The surface this nanobody covers is a mostly helical face of a bacterial heavy-metal-associated domain-containing protein. Small and hydrophobic side chains occupy its middle, charged ones line its rim, and acidic loop residues lie to one side.

Target sequence: MAKVTFNIPDISCGHCEQTIIKALQPLDGVRKVTVDIPSKQAEVDYDDTRITVERMKEVLTGADYPAISVQPGPRENSLSSRVAGRSCCGA

Starting nanobody sequence: EVQLVESGGGLVQPGGSLRLSCAASGRTFFVHNMGWFRQAPGQEREFVALIDAFDGSTDYSDSAKGRFTISRDNAKNTVYLQMNSLKPEDTGVYFCAASRPRRPDEFYWGQGTQVTVSS

Here is the predicted structure of the unmutated complex.
């Protein structure tokens, strides 16, 4: 199992979060999608034998939330990146 | 870039049925809202039907309600329009349309398929 973090500058609110989760979660091999609005990042737990980081980037671009960079990572023991709950998209 | 190719159009008598298909290219079809628009000669392109990318909810024009059904098959990258009880006023070029969820009002268009309803 693998983990990757996408930097997605167009994330601005909970609507963006929901769109990104709905685009990635149904992909075969994606286990969990967590979006952090303040840092504009999406963290994805995935099975690297079933899906690639390039496929997830392709899907994000198709949804009009392109990732400008990715940070592959082994299992990170981060207790929380939770910040502000849901919020509406702003400018 | 999404490319859309319509098929299934043709000549049909009033009261008949046609099923239009739209094959989408690209590996991210499933994230797009999909719809059908039509254009008669000398008229503006008008909305017919829309199906949402994520919850599958549908919306129809008043002229299409009860007669037309939009559906999609994400495994085949295809959206369909089943048209029943066709009338001569349904004649026109039918365009497949797609939009990305971030900008749902900005549609990408196919080339169109001609539907002609006449006796």

Residues are numbered sequentially along each chain, not by an antibody scheme. All structures and effects described here are computed, and none has been checked by experiment.

In the starting model, binder CDR1 lies across the helices. Its T28 rests on target E58, V59 and G62, its F30 on target L27 and V59, and its V31 on target A23, G62 and A63. Binder R27 forms a salt bridge with target E58 and a backbone hydrogen bond to target R55, whose positive charge sits close to its own. In CDR2, binder F54 lies against target K22 and A23. In CDR3, binder P101 touches target T19 and A63, while binder R100, R102 and R103 face the acidic loops. Every mutation below is in the binder, and each candidate is compared with the parent sequence, meaning the best design up to that point.

With F30Y, predicted binding is reduced. The parent's CDR1 phenylalanine sits on target L27 and V59, and the mutant gives no reliable model of the complex. Tyrosine keeps the ring but adds a hydroxyl, which may be awkward to accommodate on this hydrophobic patch.

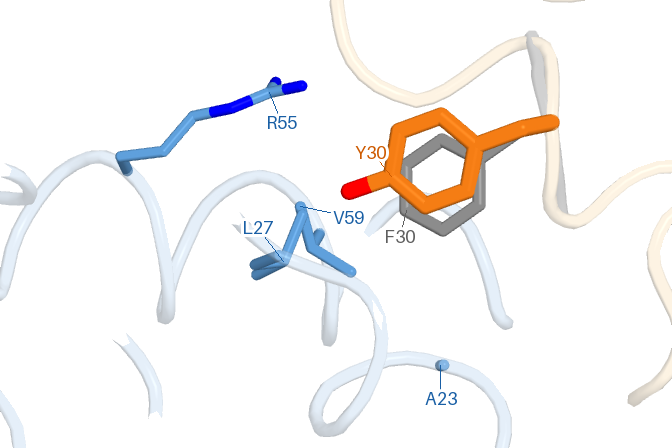
F30Y is overlaid on the parent pose near target A23, L27, R55 and V59, with the old side chain in gray, the new one in orange and target residues in blue. In every panel, a dashed line is a polar contact in that particular model; the description keeps to bonds found in a majority of the models.

T28D is predicted to weaken binding. The CDR1 threonine nestles against target E58, V59 and G62, whereas the aspartate version cannot be placed with confidence. A carboxylate here would probably face both repulsion from E58 and the cost of shedding water beside V59.

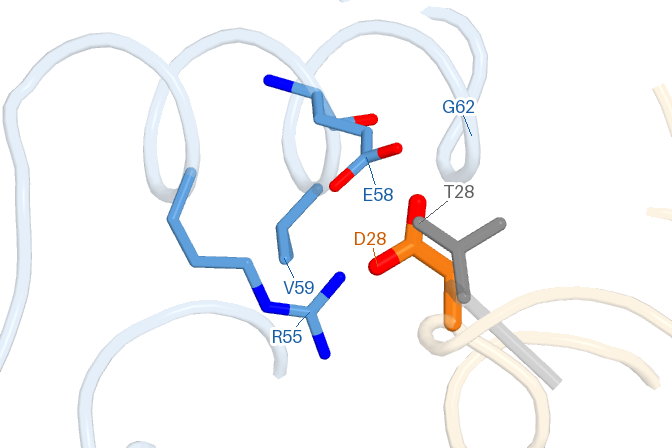
T28D is overlaid on the parent pose beside target R55, E58, V59 and G62.

For F54Y, computed binding goes down. The CDR2 phenylalanine covers target K22 and A23, a spot where a ring can lie along the hydrocarbon part of the lysine. The mutant's binding mode is uncertain, so what the added hydroxyl does is unclear.

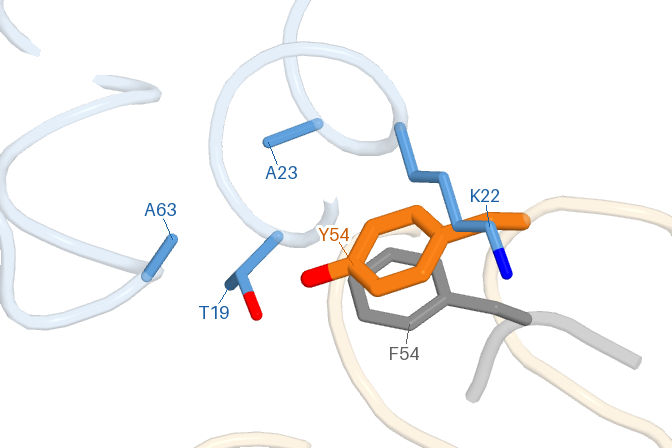
F54Y is shown with target T19, K22, A23 and A63.

H32Y is inferior by the score. This CDR1 histidine only grazes target G62, and no dependable pose emerges with tyrosine. The larger ring might crowd the loop, but so slight a contact explains little.

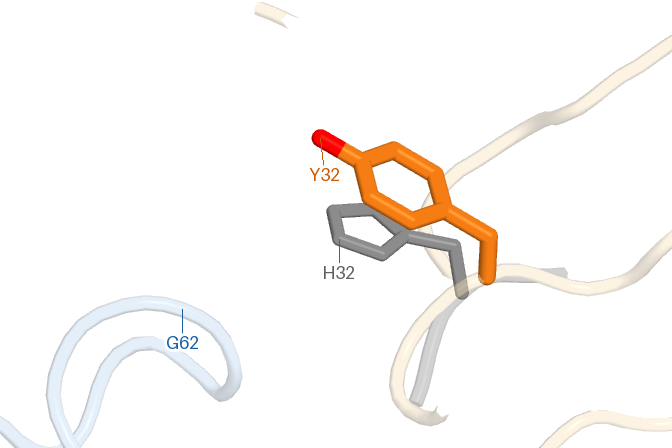
H32Y is shown next to target G62.

With R100D, predicted affinity falls. The CDR3 arginine lies against target D64 and forms a salt bridge with it. The mutant's placement is unresolved, but reversing the charge would plausibly turn that attraction into repulsion.

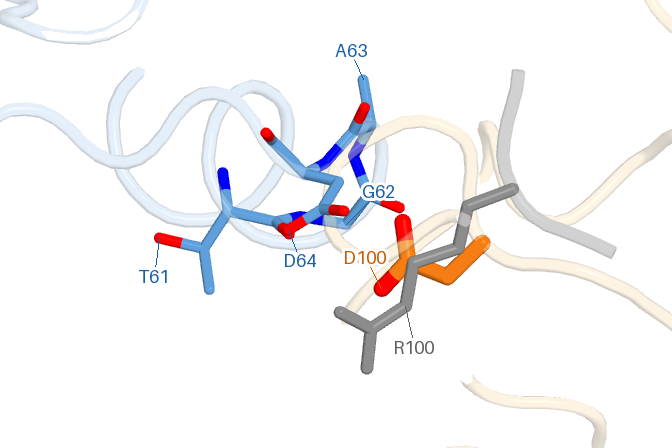
R100D is overlaid on the parent pose near target T61, G62, A63 and D64.

F30I lowers computed binding. Isoleucine is hydrophobic, like the phenylalanine that covers target L27 and V59, yet the model settles on no clear arrangement. Hydrophobicity alone seems insufficient, and a shorter, branched side chain may not span the patch as a flat ring does.

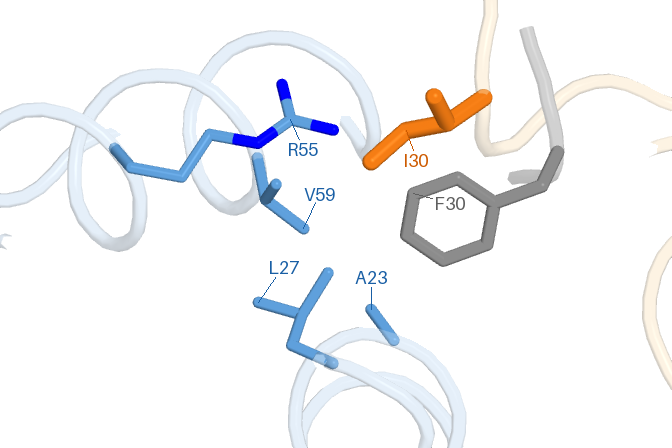
F30I is overlaid on the parent pose among target A23, L27, R55 and V59.

When the mutation is F30E, predicted binding is reduced. Glutamate replaces the ring on target L27 and V59 with a charged group, and the complex has no trustworthy pose. Losing nonpolar contact while bringing a charge onto hydrophobic side chains is a likely cause.

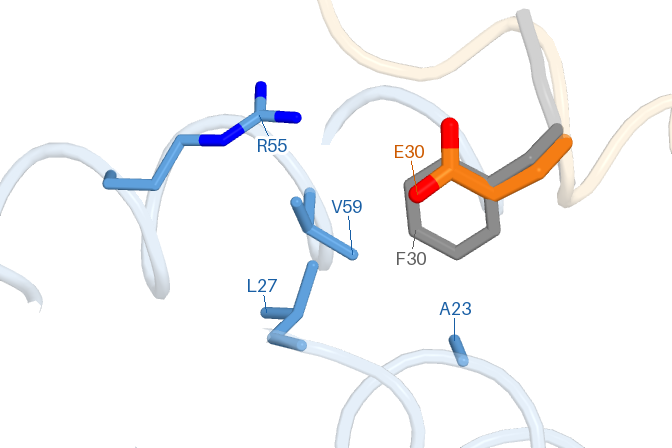
F30E is overlaid on the parent pose among target A23, L27, R55 and V59.

D105G makes predicted affinity fall. This CDR3 aspartate has no consistent contact with the target, so the contacts offer no explanation, and the mutant's pose is uncertain. Glycine could loosen the loop that presents the arginines. None of the mutations so far is kept.

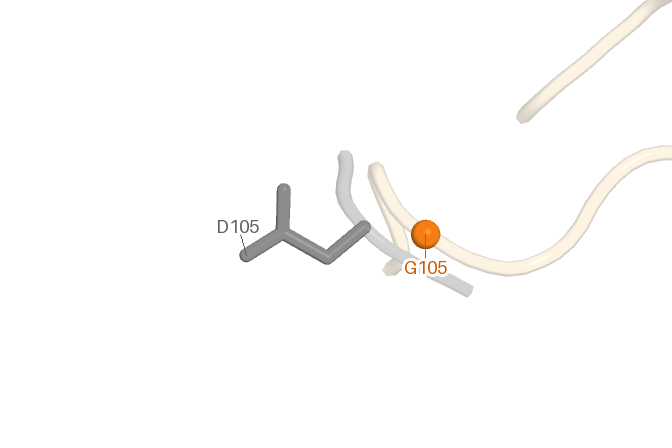
D105G is shown with no target residue close enough to draw.

With D55E, predicted binding is improved. The CDR2 aspartate makes no lasting contact, but glutamate forms a salt bridge with target K22. One extra methylene apparently brings the same charge within reach of the lysine. Binder R100 also gains contact with target G62. E55 becomes part of the parent sequence.

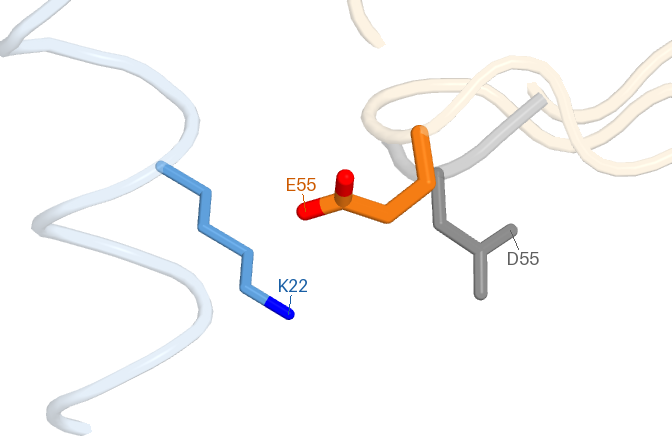
D55E is shown with target K22.

For P101S+R102K, computed binding goes down sharply. In the parent's CDR3, P101 rests on target T19 and A63. Binder R102 lies against target D10, D64 and Y65, with a salt bridge to D10 and a hydrogen bond to the D64 backbone. The double mutant cannot be positioned reliably. Serine gives up proline's rigidity, and lysine keeps the charge but lacks arginine's broad, flat hydrogen-bonding group. Either could matter, and their effects cannot be separated here.

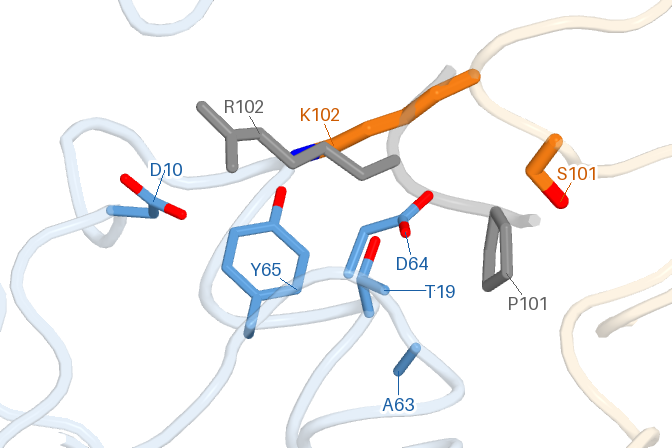
P101S+R102K is shown with target D10, T19, A63, D64 and Y65.

F30Y, now on the parent carrying E55, is predicted to weaken binding greatly. This time the contacts can be read. Tyrosine retains the phenylalanine's packing on target L27 and V59, adds contact with target A23 and hydrogen-bonds to its backbone, while binder F54 gains target T19. These additions do not account for the loss. One possibility is that the hydrogen bond fails to repay the cost of burying the hydroxyl.

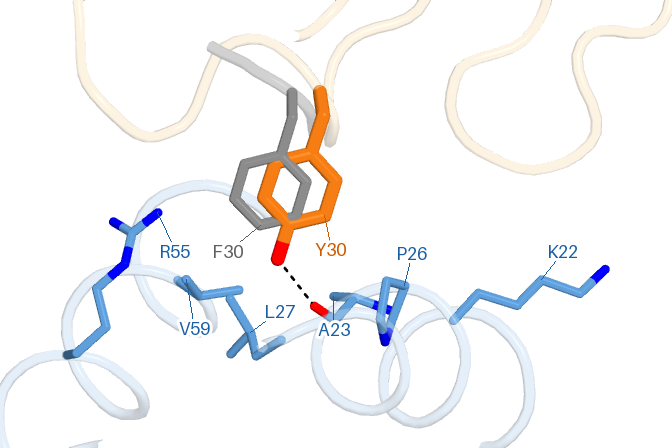
F30Y is shown with target K22, A23, P26, L27, R55 and V59.

With F30I+H32G, predicted affinity falls steeply. The pair removes both the ring on target L27 and V59 and the histidine that brushes target G62, leaving no well-defined complex. F30I was unfavorable alone on the starting sequence and probably contributes, but the share due to glycine is unknown.

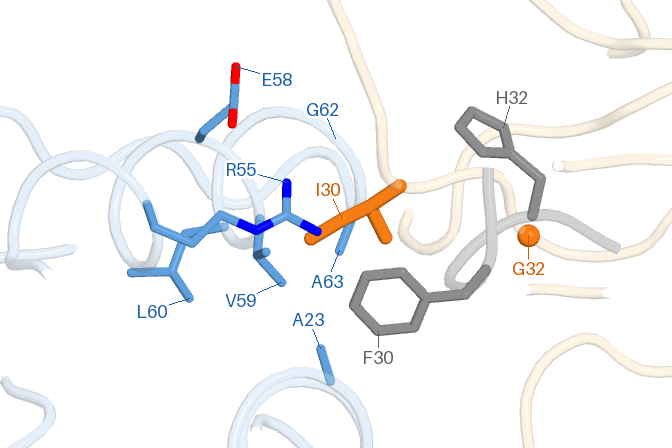
F30I+H32G is overlaid on the parent pose near target A23, R55, E58, V59, G62 and A63.

D52E is superior by the score. Neither aspartate nor glutamate at this CDR2 position holds a contact with the target, so the interface does not explain the gain. An indirect effect on loop shape is conceivable. The parent sequence now carries D52E+D55E.

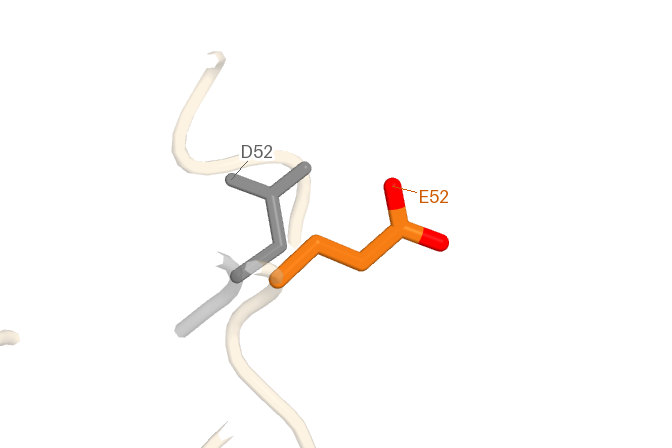
D52E is shown with no target residue close enough to draw.

On this parent, F54Y makes computed binding go down markedly. Tyrosine lies on target K22 and A23 just as phenylalanine does, but binder P101 loses target T19 and binder R102 no longer packs against target D10. The change in CDR2 may shift how CDR3 is seated.

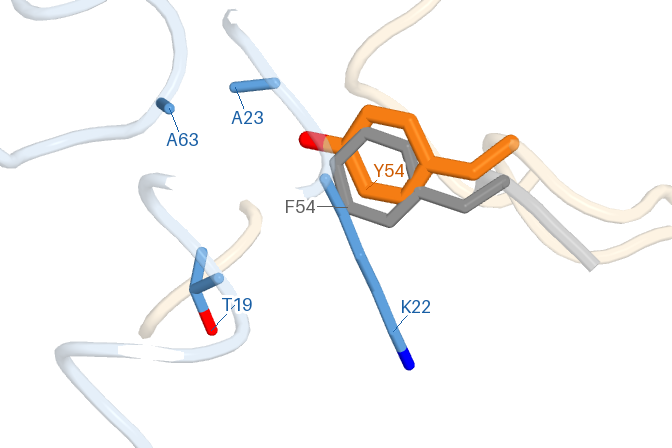
F54Y is shown with target T19, K22, A23 and A63.

With F54Y+S99E, predicted affinity rises. Binder Y54 again keeps the contacts with target K22 and A23, and CDR3 position 99 has no stable target contact as either serine or glutamate. Elsewhere, binder F30 gains target A23, binder P101 loses target T19, and binder R100 loses both its packing and its salt bridge with target D64.

Because F54Y alone is strongly unfavorable on the same parent, S99E makes the difference in the presence of Y54. It may reorganize the arginine-rich loop, though the contacts do not establish this and S99E is never tried alone. The gain also suggests that the R100 salt bridge is dispensable here, so the earlier R100D result may owe more to the added negative charge. Both mutations enter the parent sequence.

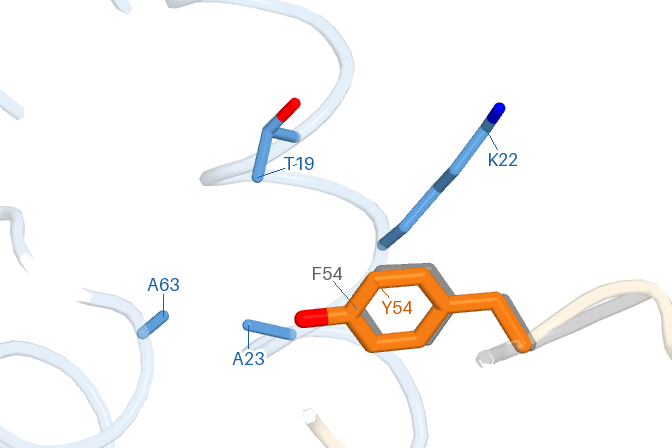
F54Y is shown with target T19, K22, A23 and A63.

With F107Y, predicted binding is essentially unchanged. Neither ring at this CDR3 position engages the target consistently, which fits the indifference to an added hydroxyl. The parent keeps F107.

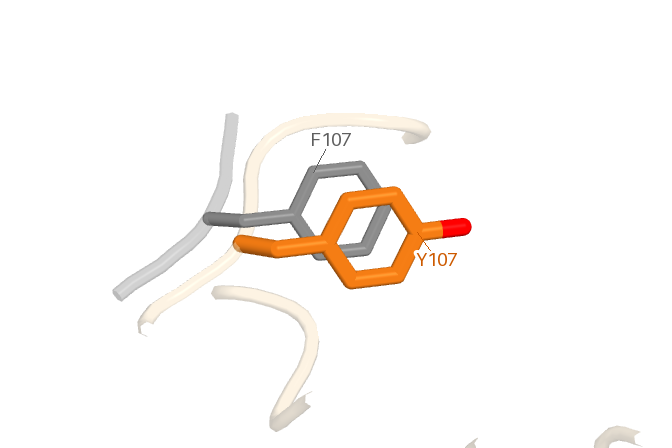
F107Y is shown with no target residue close enough to draw.

The best design overall is D52E+F54Y+D55E+S99E. Its predicted binding is far better than that of the starting nanobody, and its interface is modelled with confidence.

Final nanobody sequence: EVQLVESGGGLVQPGGSLRLSCAASGRTFFVHNMGWFRQAPGQEREFVALIEAYEGSTDYSDSAKGRFTISRDNAKNTVYLQMNSLKPEDTGVYFCAAERPRRPDEFYWGQGTQVTVSS

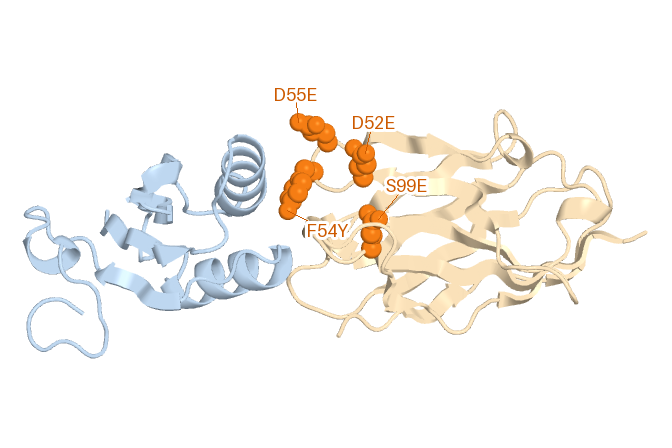
The whole final complex is shown with the target in pale blue, the binder in pale orange and the side chains that differ from the start as orange spheres.

For this target, the predictions favor nonpolar contact across the helices and complementary charges around them. Binder position 30 does best with phenylalanine on target A23, L27 and V59. Small, uncharged binder residues cover the neighboring surface, with T28 on target E58, V59 and G62, and V31 and P101 on target A63. An aromatic ring at binder position 54 covers target K22 and A23, with tyrosine favored only in the candidate that also carries E99.

At the rim, the models favor glutamate at binder position 55, long enough to reach target K22. They retain binder R27 against target E58, and binder R102, which in the final model forms salt bridges with target D10 and D64 and lies against target Y65. Binder E52 and, alongside Y54, E99 are favored without steady target contact.

The predictions argue against tyrosine, isoleucine or glutamate at binder position 30, and against aspartate at 28 or 100, where it would face an acidic target residue. They also disfavor H32Y, D105G and the pair P101S+R102K. An added hydrogen bond or extra contact is not enough to justify a mutation on this surface, and a mutation's predicted value can depend on the rest of the binder.